Biochemist: This site mixes exposed strands and greasy helix faces with charged and polar groups. How does a small protein cover the hydrocarbon without leaving polar atoms unpaired? The target is a type III secretion protein from Pectobacteriaceae, and we have a 64-residue minibinder.

Target: MTSTELAAMLERWLNGGTPTLQLDIDGGAVALVRQSSGVACSAAIPLRALPDEPMLARALQLADAAHAQFQDDTAILSLSPQDEQLWLWMRPDADDVMQLCRSLETLLNQRDVWLSLLTPRAKTPVSAPLNLNTLAFLQGERHA

Starting binder: MEELEEFADEAIADIARRLGDDYRLVDARPLEDEDGEVRYLFGLFEDIDTGEEHIILWARRRPR

In silico complex, binder last:
């Protein structure tokens, strides 16, 4: 998808009344949601396998480092209970198409970095310094 | 413990600043890092408009 095509889709969505826009960009799901306080943007990290506890522990450690480096530009890392995939979220400070496009570009750049960091290189195990019961907590929250 | 309560409040405030007031914390699990310090939070946040849930993986900022 070209940046011109993206801007056109965003402009139509912003002018319409639909609360959610679903996109597929470079093989990954992207969603925009219109909320009371503005637009929220999210991008799935298209990992080949569902996250396990070692990957979640590594993701937490990397989120700490990313926040220290990028501060306010850092997208927020989340796990979706519905698809069990990792997603990045941000709230753009944007009321027009060009600012929203720049925010999405920033989000997608971070997604590509996250995908690279979380994709295992062959024979490199992911250590899990965190409590191994993290997945039980996440599964329990989905049933509450 | 005041430290655990303050930690959770810090995470809630950070998420509200970054994502807005459209989310509510429904449940949370604080987690320890490698040194035994409570530095991470798995927070179940709910979109107040749609009811959609997200599990945010949050880490407290380290001083520079």
């Amino acid at each position: 998808m070209t940046s011109t095509e993206l801007a056109a889709m965003l402009e139509r969505w912003l002018n319409g009344g639909t609360p959610t826009l679903q996109l597929d960009i470079d093989g990954g799901a992207v969603a925009l949601v219109r909320q009371s306080s503005g637009v929220a943007c999210s991008a799935a990290i298209p990992l080949r396998a569902l996250p396990d506890e070692p990957m979640l522990a590594r993701a937490l450690q990397l989120a700490d480092a990313a926040h220290a480096q990028f501060q306010d530009d850092t997208a927020i890392l989340s796990l979706s209970p519905q698809d069990e995939q990792l997603w990045l979220w941000m709230r753009p400070d944007a009321d027009d198409v060009m600012q929203l496009c720049r925010s999405l570009e920033t989000l997608l750049n971070q997604r590509d970095v996250w995908l690279s960091l979380l994709t295992p290189r062959a024979k490199t195990p992911v250590s899990a310094p965190l409590n191994l019961n993290t997945l039980a907590f996440l599964q329990g929250e989905r049933h509450a | 413990m005041e430290e655990l309560e303050e930690f959770a409040d810090e995470a809630i405030a950070d998420i509200a600043r970054r994502l807005g007031d459209d989310y509510r914390l429904v449940d949370a699990r604080p987690l320890e890092d490698e040194d035994g310090e409570v530095r991470y939070l798995f927070g179940l946040f709910e979109d107040i408009d749609t009811g959609e849930e997200h599990i945010i993986l949050w880490a407290r900022r380290r001083p520079r």

Structural biologist: Every structure and outcome here is predicted, and none is measured. Each round is compared with the reference, the best design so far. I'll mark the target's residues as such; the others are the binder's.

Biochemist: Claim: p.Ile15Glu/p.Leu31Met/p.Glu34Tyr/p.Leu57Phe binds better than the starting design. Agree?

Structural biologist: Disagree; it's predicted to be far worse, with no reliable pose. Helical Ile15 lies against target Ile76, while Leu57 pairs its backbone with target Leu77 and touches target Leu60. Adding charge at one greasy contact and bulk at another may be too much.

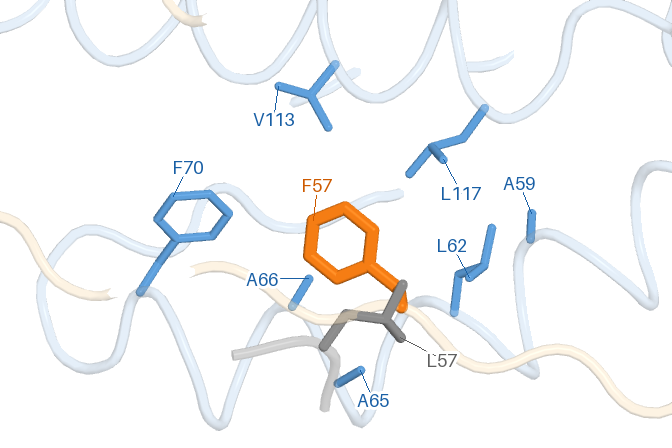
p.Leu57Phe near target Ala59, Leu62 and Ala66, with the old side chain gray, the new one orange and target residues blue. Dashes in these pictures mark polar contacts in a single prediction; a bond that most other predictions lack is treated as absent in the text.

Biochemist: Would I regret ordering p.Gly20Leu/p.Glu34Ser/p.Arg39Val/p.Glu52Asn?

Structural biologist: Probably; predicted binding falls sharply, and placement becomes uncertain. Valine cannot keep Arg39's salt bridge to target Asp64, and Gly20's loop may need glycine's flexibility. Neither explanation is isolated.

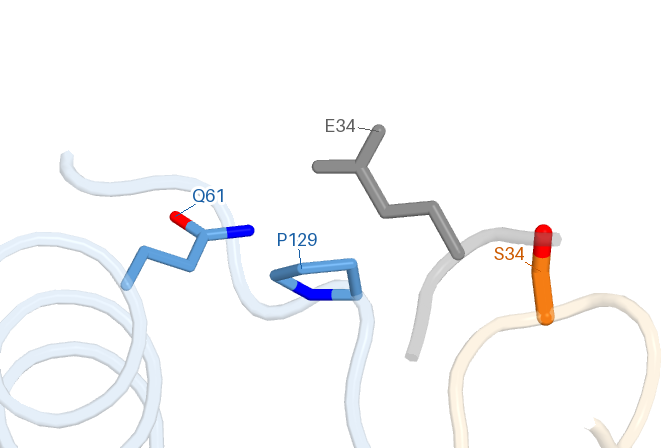
p.Glu34Ser, laid onto the earlier pose, near target Gln61 and Pro129.

Biochemist: Does p.Asp21Arg/p.Arg64Leu hold on any differently?

Structural biologist: Yes, the modelled hold is far weaker, without a dependable pose. Loop residue Asp21 only grazes target Ser37, and Arg64 has no lasting contact, so the contacts don't explain it.

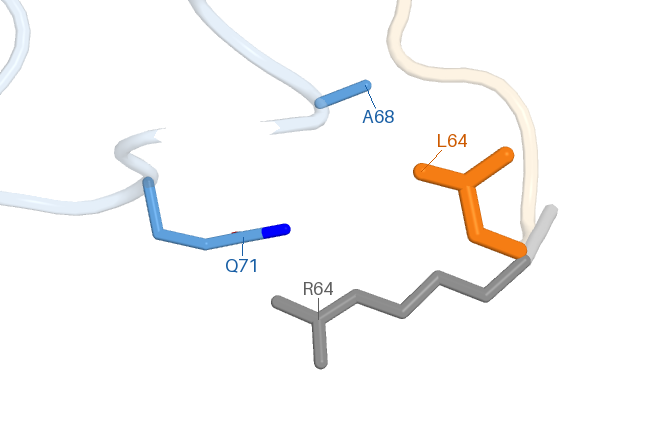
p.Arg64Leu, laid onto the earlier pose, near target Ala68 and Gln71.

Biochemist: Would p.Arg18Ile/p.Tyr40Met help or hurt?

Structural biologist: Hurt badly, in the prediction, which finds no convincing pose. Arg18 reaches from the helix to hydrogen-bond with the backbone of target Thr74, which an isoleucine side chain cannot do. Tyr40, on the second strand, covers target Leu60 and Leu130. Either change could matter.

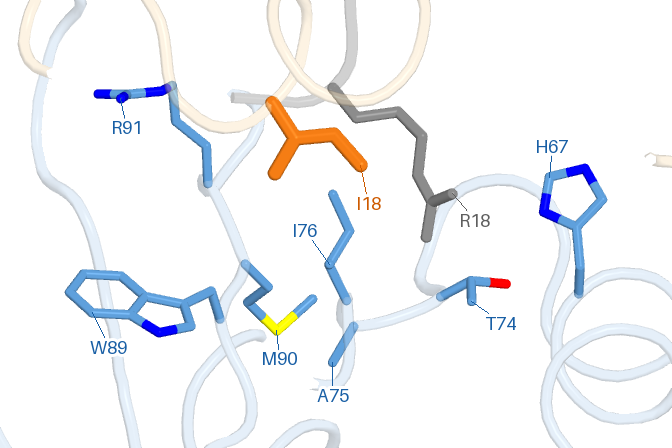
p.Arg18Ile near target Thr74, Ile76 and Trp89.

Biochemist: Claim: p.Gly20Leu/p.Asp22Leu/p.Ile56Ser/p.Arg61Leu beats the reference.

Structural biologist: Disagree; expect far weaker binding, with placement unresolved. Leucines cannot replace the side-chain hydrogen bonds from Asp22 to target Ser37 and from Arg61 to target Gln71. Serine also offers target Ile76 less hydrocarbon than Ile56 does.

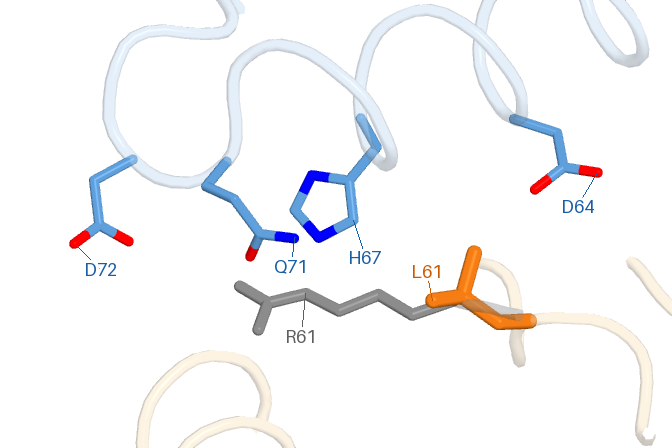
p.Arg61Leu, laid onto the earlier pose, near target Asp64, His67 and Gln71.

Biochemist: Is p.Tyr40Met/p.Trp58Tyr an order I'd regret?

Structural biologist: No, predicted binding improves greatly, and this becomes the reference. Met40 keeps target Leu60 but releases target Leu130, while position 58 still only brushes that Leu60. Elsewhere, Tyr23 gains packing and a hydrogen bond with target Trp89, though Arg39 loses its salt bridge. Smaller side chains may let the sheet settle differently. Met40's presence here also casts suspicion on the earlier p.Arg18Ile.

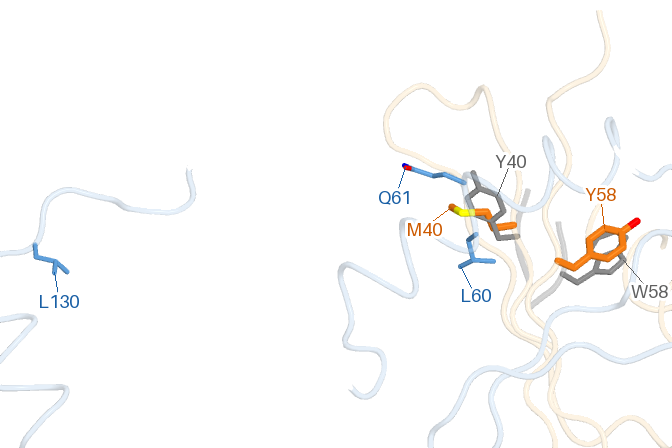
p.Tyr40Met/p.Trp58Tyr near target Leu60, Gln61 and Leu130.

Biochemist: Does p.Tyr23Leu/p.Arg61Tyr change the grip?

Structural biologist: Yes, the computed grip is far weaker, and no pose is trustworthy. Tyr23, on the first strand, packs and hydrogen-bonds with target Gln35 and Trp89; leucine can offer only packing. Tyrosine at 61 lacks the charge that now pairs Arg61 with target Asp64.

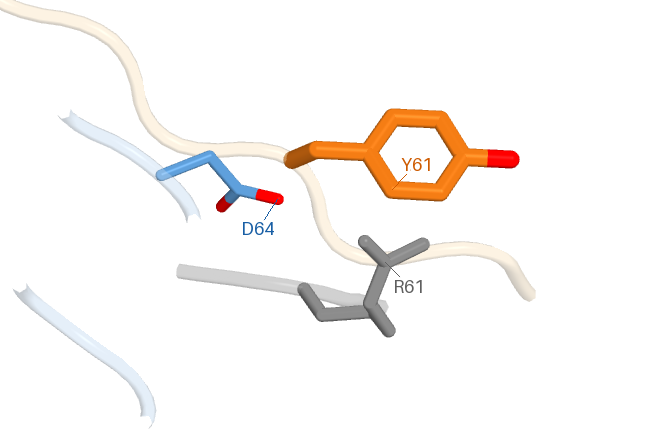
p.Arg61Tyr beside target Asp64.

Biochemist: Help or hurt: p.Phe42Ile/p.Glu53Arg?

Structural biologist: Help, by prediction, so both swaps carry forward. In the reference, Phe42 touches target Leu60; Ile42 reaches target Leu135 and Leu138 too. A branched aliphatic side chain may fit these helical leucines better than a flat ring. Arg53 only skims target Pro81 and Gln82, but could share the credit.

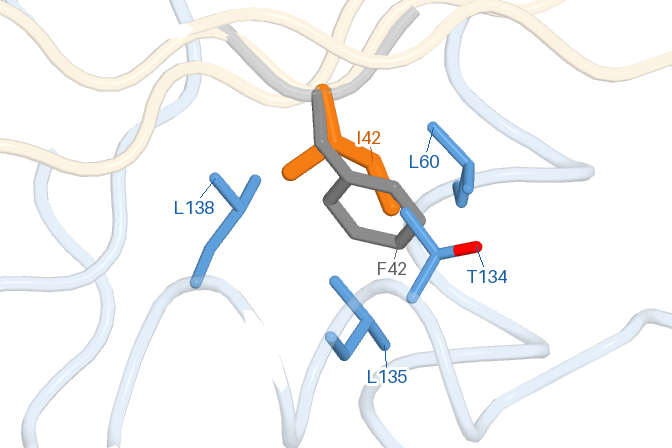
p.Phe42Ile, with the old binder laid onto the new pose, near target Leu60, Leu135 and Leu138.

Biochemist: Claim: p.Arg29Glu/p.Val38Pro/p.Met40Tyr/p.Tyr58Trp is the better binder.

Structural biologist: Disagree; it's predicted to be worse. Position 29 leaves target Phe137, position 38 leaves target Asp64, and Arg60 loses target His67. Tyr40 adds contact with target Gln61 and Arg39's salt bridge returns, apparently without compensating.

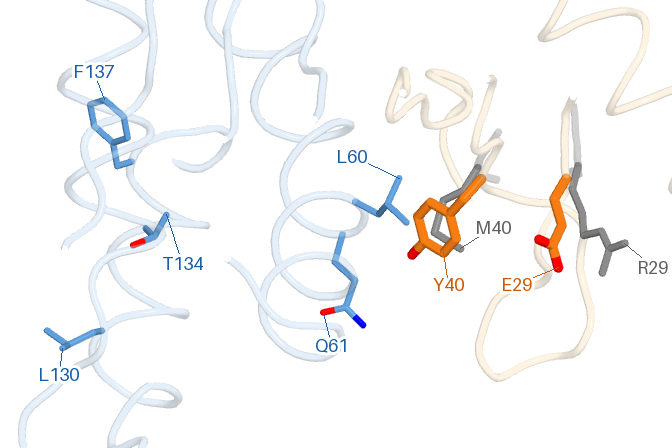
p.Met40Tyr/p.Arg29Glu near target Leu60, Gln61 and Phe137.

Biochemist: Would I regret p.Val38Pro/p.Arg61Pro?

Structural biologist: Probably; modelled binding gets worse. Pro38 again lacks valine's contact with target Asp64, and Pro61 trades the salt bridge there for packing against target His67, which Arg60 releases. Proline has no backbone NH, so it may also disturb these strands.

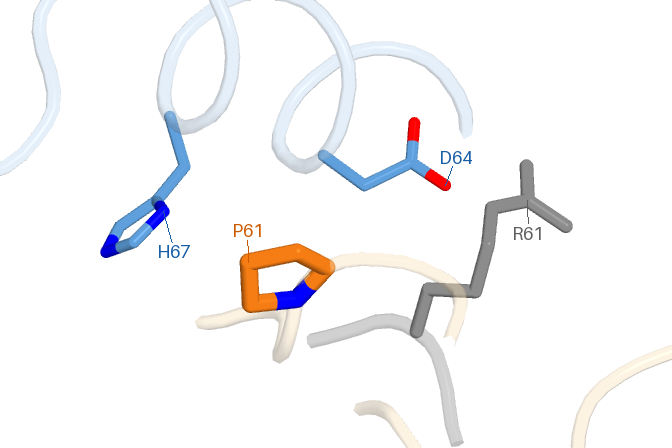
p.Arg61Pro near target Asp64 and His67.

Biochemist: Does p.Arg29Lys/p.Arg53Met/p.Leu57Glu/p.Ala59Glu hold differently?

Structural biologist: Yes, it's expected to hold far less well, and its position is unsettled. On the third strand, Leu57 touches target Leu60 and Leu77, and Ala59 sits against target Ala63 and Asp64. Glutamates would plausibly bury charge among leucines and put acid beside acid.

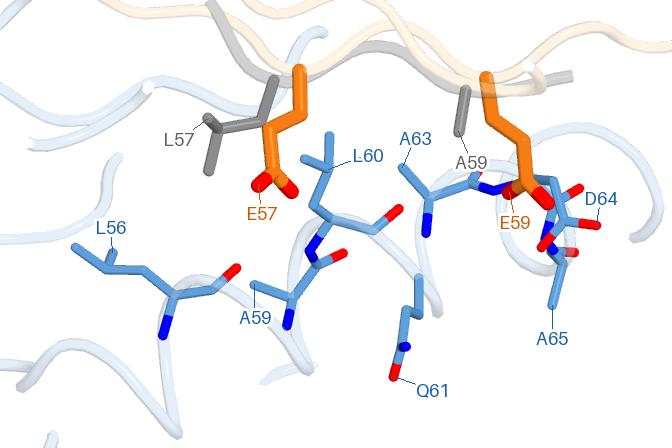
p.Leu57Glu/p.Ala59Glu, laid onto the earlier pose, near target Leu60, Ala63 and Asp64.

Biochemist: Would p.Asp22Glu/p.Tyr23Met/p.Arg53Gln/p.Leu57Met help the interaction?

Structural biologist: It's predicted to hurt greatly, leaving no credible pose. Asp22 hydrogen-bonds to the backbone of target Ser36 and Ser37 and pairs with target Arg91. Glutamate keeps the charge but may overreach, while Met23 lacks tyrosine's ring and hydroxyl. The blame can't be divided.

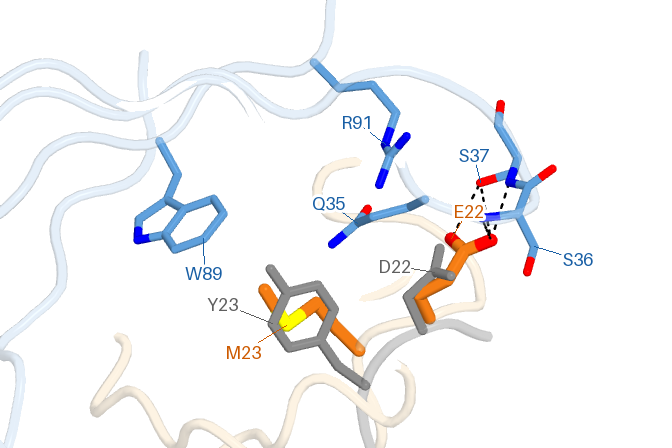
p.Asp22Glu/p.Tyr23Met near target Gln35, Ser37, Trp89 and Arg91.

Biochemist: Claim: p.Ile12Val/p.Arg29Glu/p.Met40Tyr/p.Arg53Glu improves on the reference.

Structural biologist: Disagree; computed binding is far worse. Glu29 keeps target Phe137 and Tyr40 adds target Gln61, but Glu53 loses its light contacts. Elsewhere, Arg60 releases target His67, and Arg39 replaces Arg61 as partner to target Asp64. I suspect the restored tyrosine changes how the sheet sits, though it never returns alone.

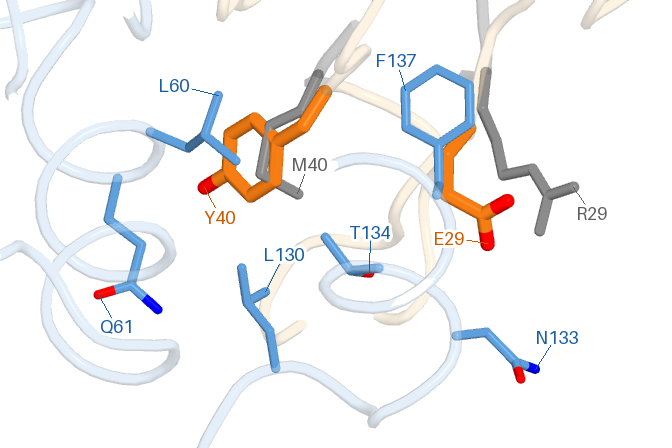
p.Met40Tyr/p.Arg29Glu near target Leu60, Gln61, Thr134 and Phe137.

Biochemist: Any regrets if I order p.Tyr23Asp/p.Arg60Lys?

Structural biologist: Probably; predicted binding drops steeply. Asp23 loses tyrosine's contacts with target Gln35 and Trp89, and neighbouring Asp22 lets go of the target loop's backbone. Lys60 still touches target His67, but without arginine's hydrogen bond. Both ends of the interface seem to loosen.

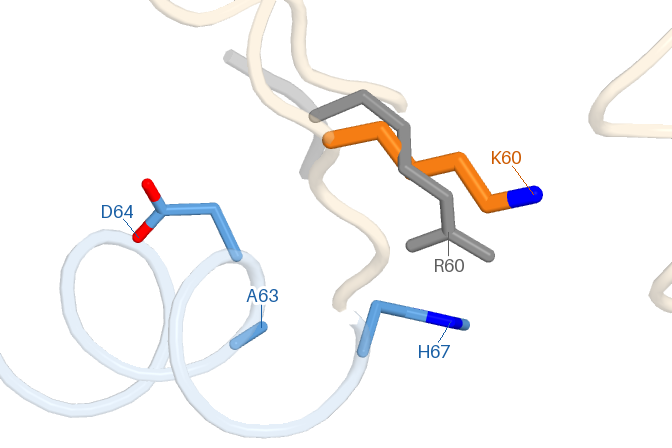
p.Arg60Lys near target Ala63, Asp64 and His67.

Biochemist: Does p.Met1Ser/p.Asp21Pro/p.Gly43Ala/p.His54Met alter the hold?

Structural biologist: Yes, it holds better in the prediction and becomes the reference. His54 only grazes target Leu79 and Pro81, whereas Met54 lies against target Ser78 and Trp89. Flexible, sulfur-bearing methionine suits an aromatic face. Ser1 and Ala43 make no steady contact, and Pro21 hardly any, but Pro21 and Ala43 might stiffen the binder, so credit stays shared.

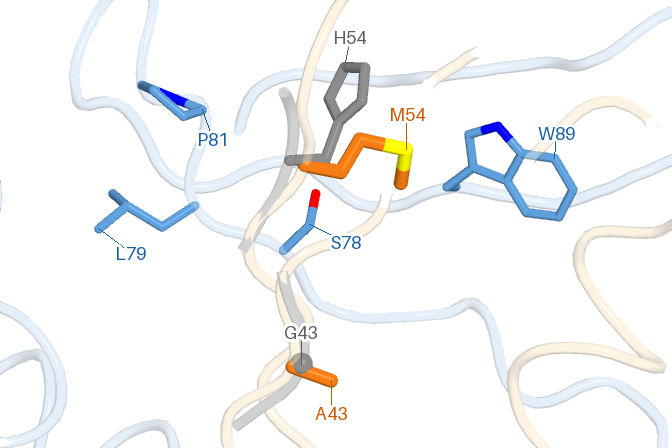
p.His54Met/p.Gly43Ala near target Ser78, Leu79, Pro81 and Trp89.

Biochemist: Would p.Val26Arg/p.Leu41Phe help or hurt?

Structural biologist: Hurt, as modelled. Val26 brushes target Glu141, yet arginine forms no salt bridge there. Position 41 remains marginal to target Leu60, and Ala59 slips off target Asp64. These small changes explain little.

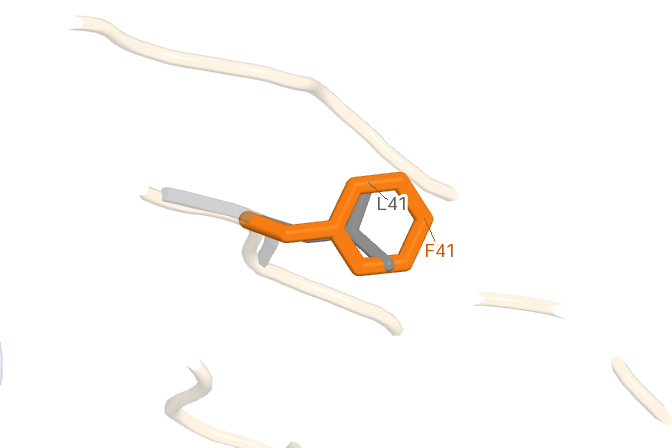
p.Leu41Phe, with no target residue close enough to draw.

Biochemist: Claim: p.Tyr23Ala/p.Leu44Gly/p.Arg53Gln/p.Ile55Leu binds better.

Structural biologist: Disagree; it's predicted to be far worse, and the pose shifts. Ala23 makes no steady contact, and Asp22 loses its bonds to the target loop's backbone and target Arg91. Leu55 keeps the backbone pairing with target Leu79 but loses isoleucine's packing on target Pro81 and Leu138. Gly44 could also weaken the sheet.

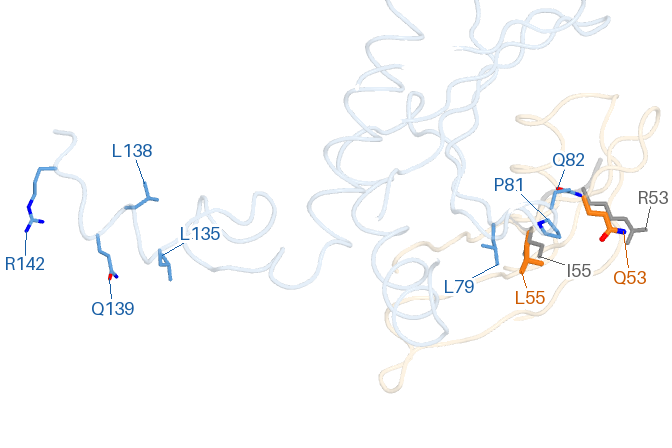
p.Ile55Leu/p.Arg53Gln near target Leu79, Pro81, Leu138 and Arg142.

Biochemist: Is p.Met54Ile/p.Ile56Val something I'd regret?

Structural biologist: Not really; predicted binding is about equal, and the reference stays. Val56 keeps target Ile76. Ile54 loses target Trp89, as does Tyr23's hydrogen bond, so neither contact seems indispensable. That tempers the case for Met54.

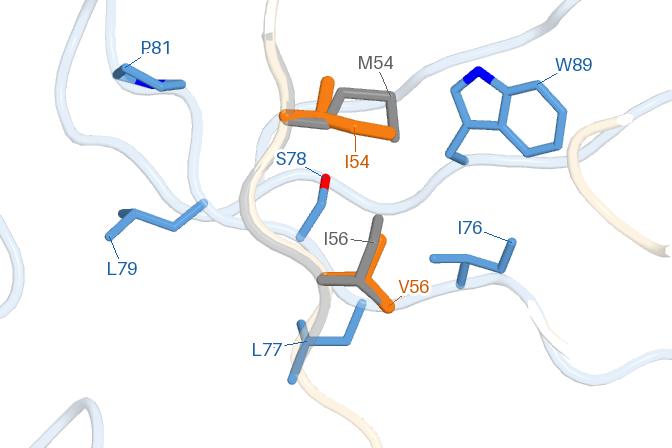
p.Met54Ile/p.Ile56Val near target Ile76, Ser78 and Trp89.

Biochemist: Which design comes out best overall?

Structural biologist: The one carrying p.Met1Ser/p.Asp21Pro/p.Tyr40Met/p.Phe42Ile/p.Gly43Ala/p.Glu53Arg/p.His54Met/p.Trp58Tyr. It has a confident modelled interface and is predicted to bind far better than the start.

Final binder: SEELEEFADEAIADIARRLGPDYRLVDARPLEDEDGEVRMLIALFEDIDTGERMIILYARRRPR

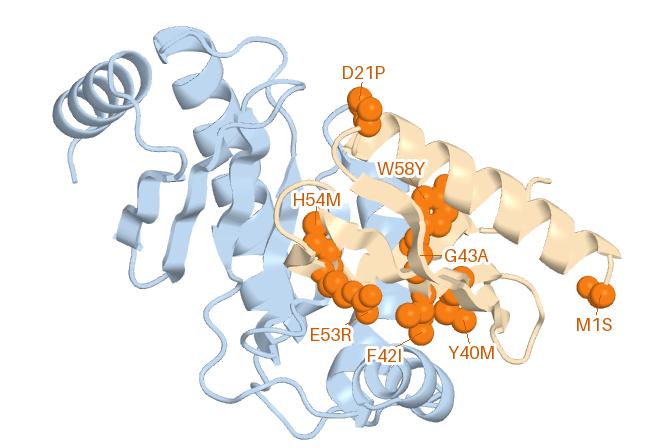
The final complex, with the target pale blue, the binder pale orange and side chains that differ from the start as orange spheres.

Biochemist: So what does this target want?

Structural biologist: The predictions favor strand pairing backed by aliphatic side chains. Ile55 and Leu57 pair with target Leu79 and Leu77, while Met40 and Ile42 cover target Leu60, with Ile42 also reaching target Leu135 and Leu138. Leu19 and a branched residue at 56 cover target Ile76, and 54 accepts methionine or isoleucine.

Around that core, they favor well-placed polar groups: Arg18 at the backbone of target Thr74, short acidic Asp22 at target Ser36, Ser37 and Arg91, aromatic Tyr23 at target Gln35 and Trp89, Arg60 at target His67, and Arg61 at target Asp64.

They argue against replacing Asp22, Tyr23 or Leu57, putting acids into the hydrophobic contacts, adding strand prolines, or restoring tyrosine at 40. Since the swaps always come in groups, each of these preferences remains an inference.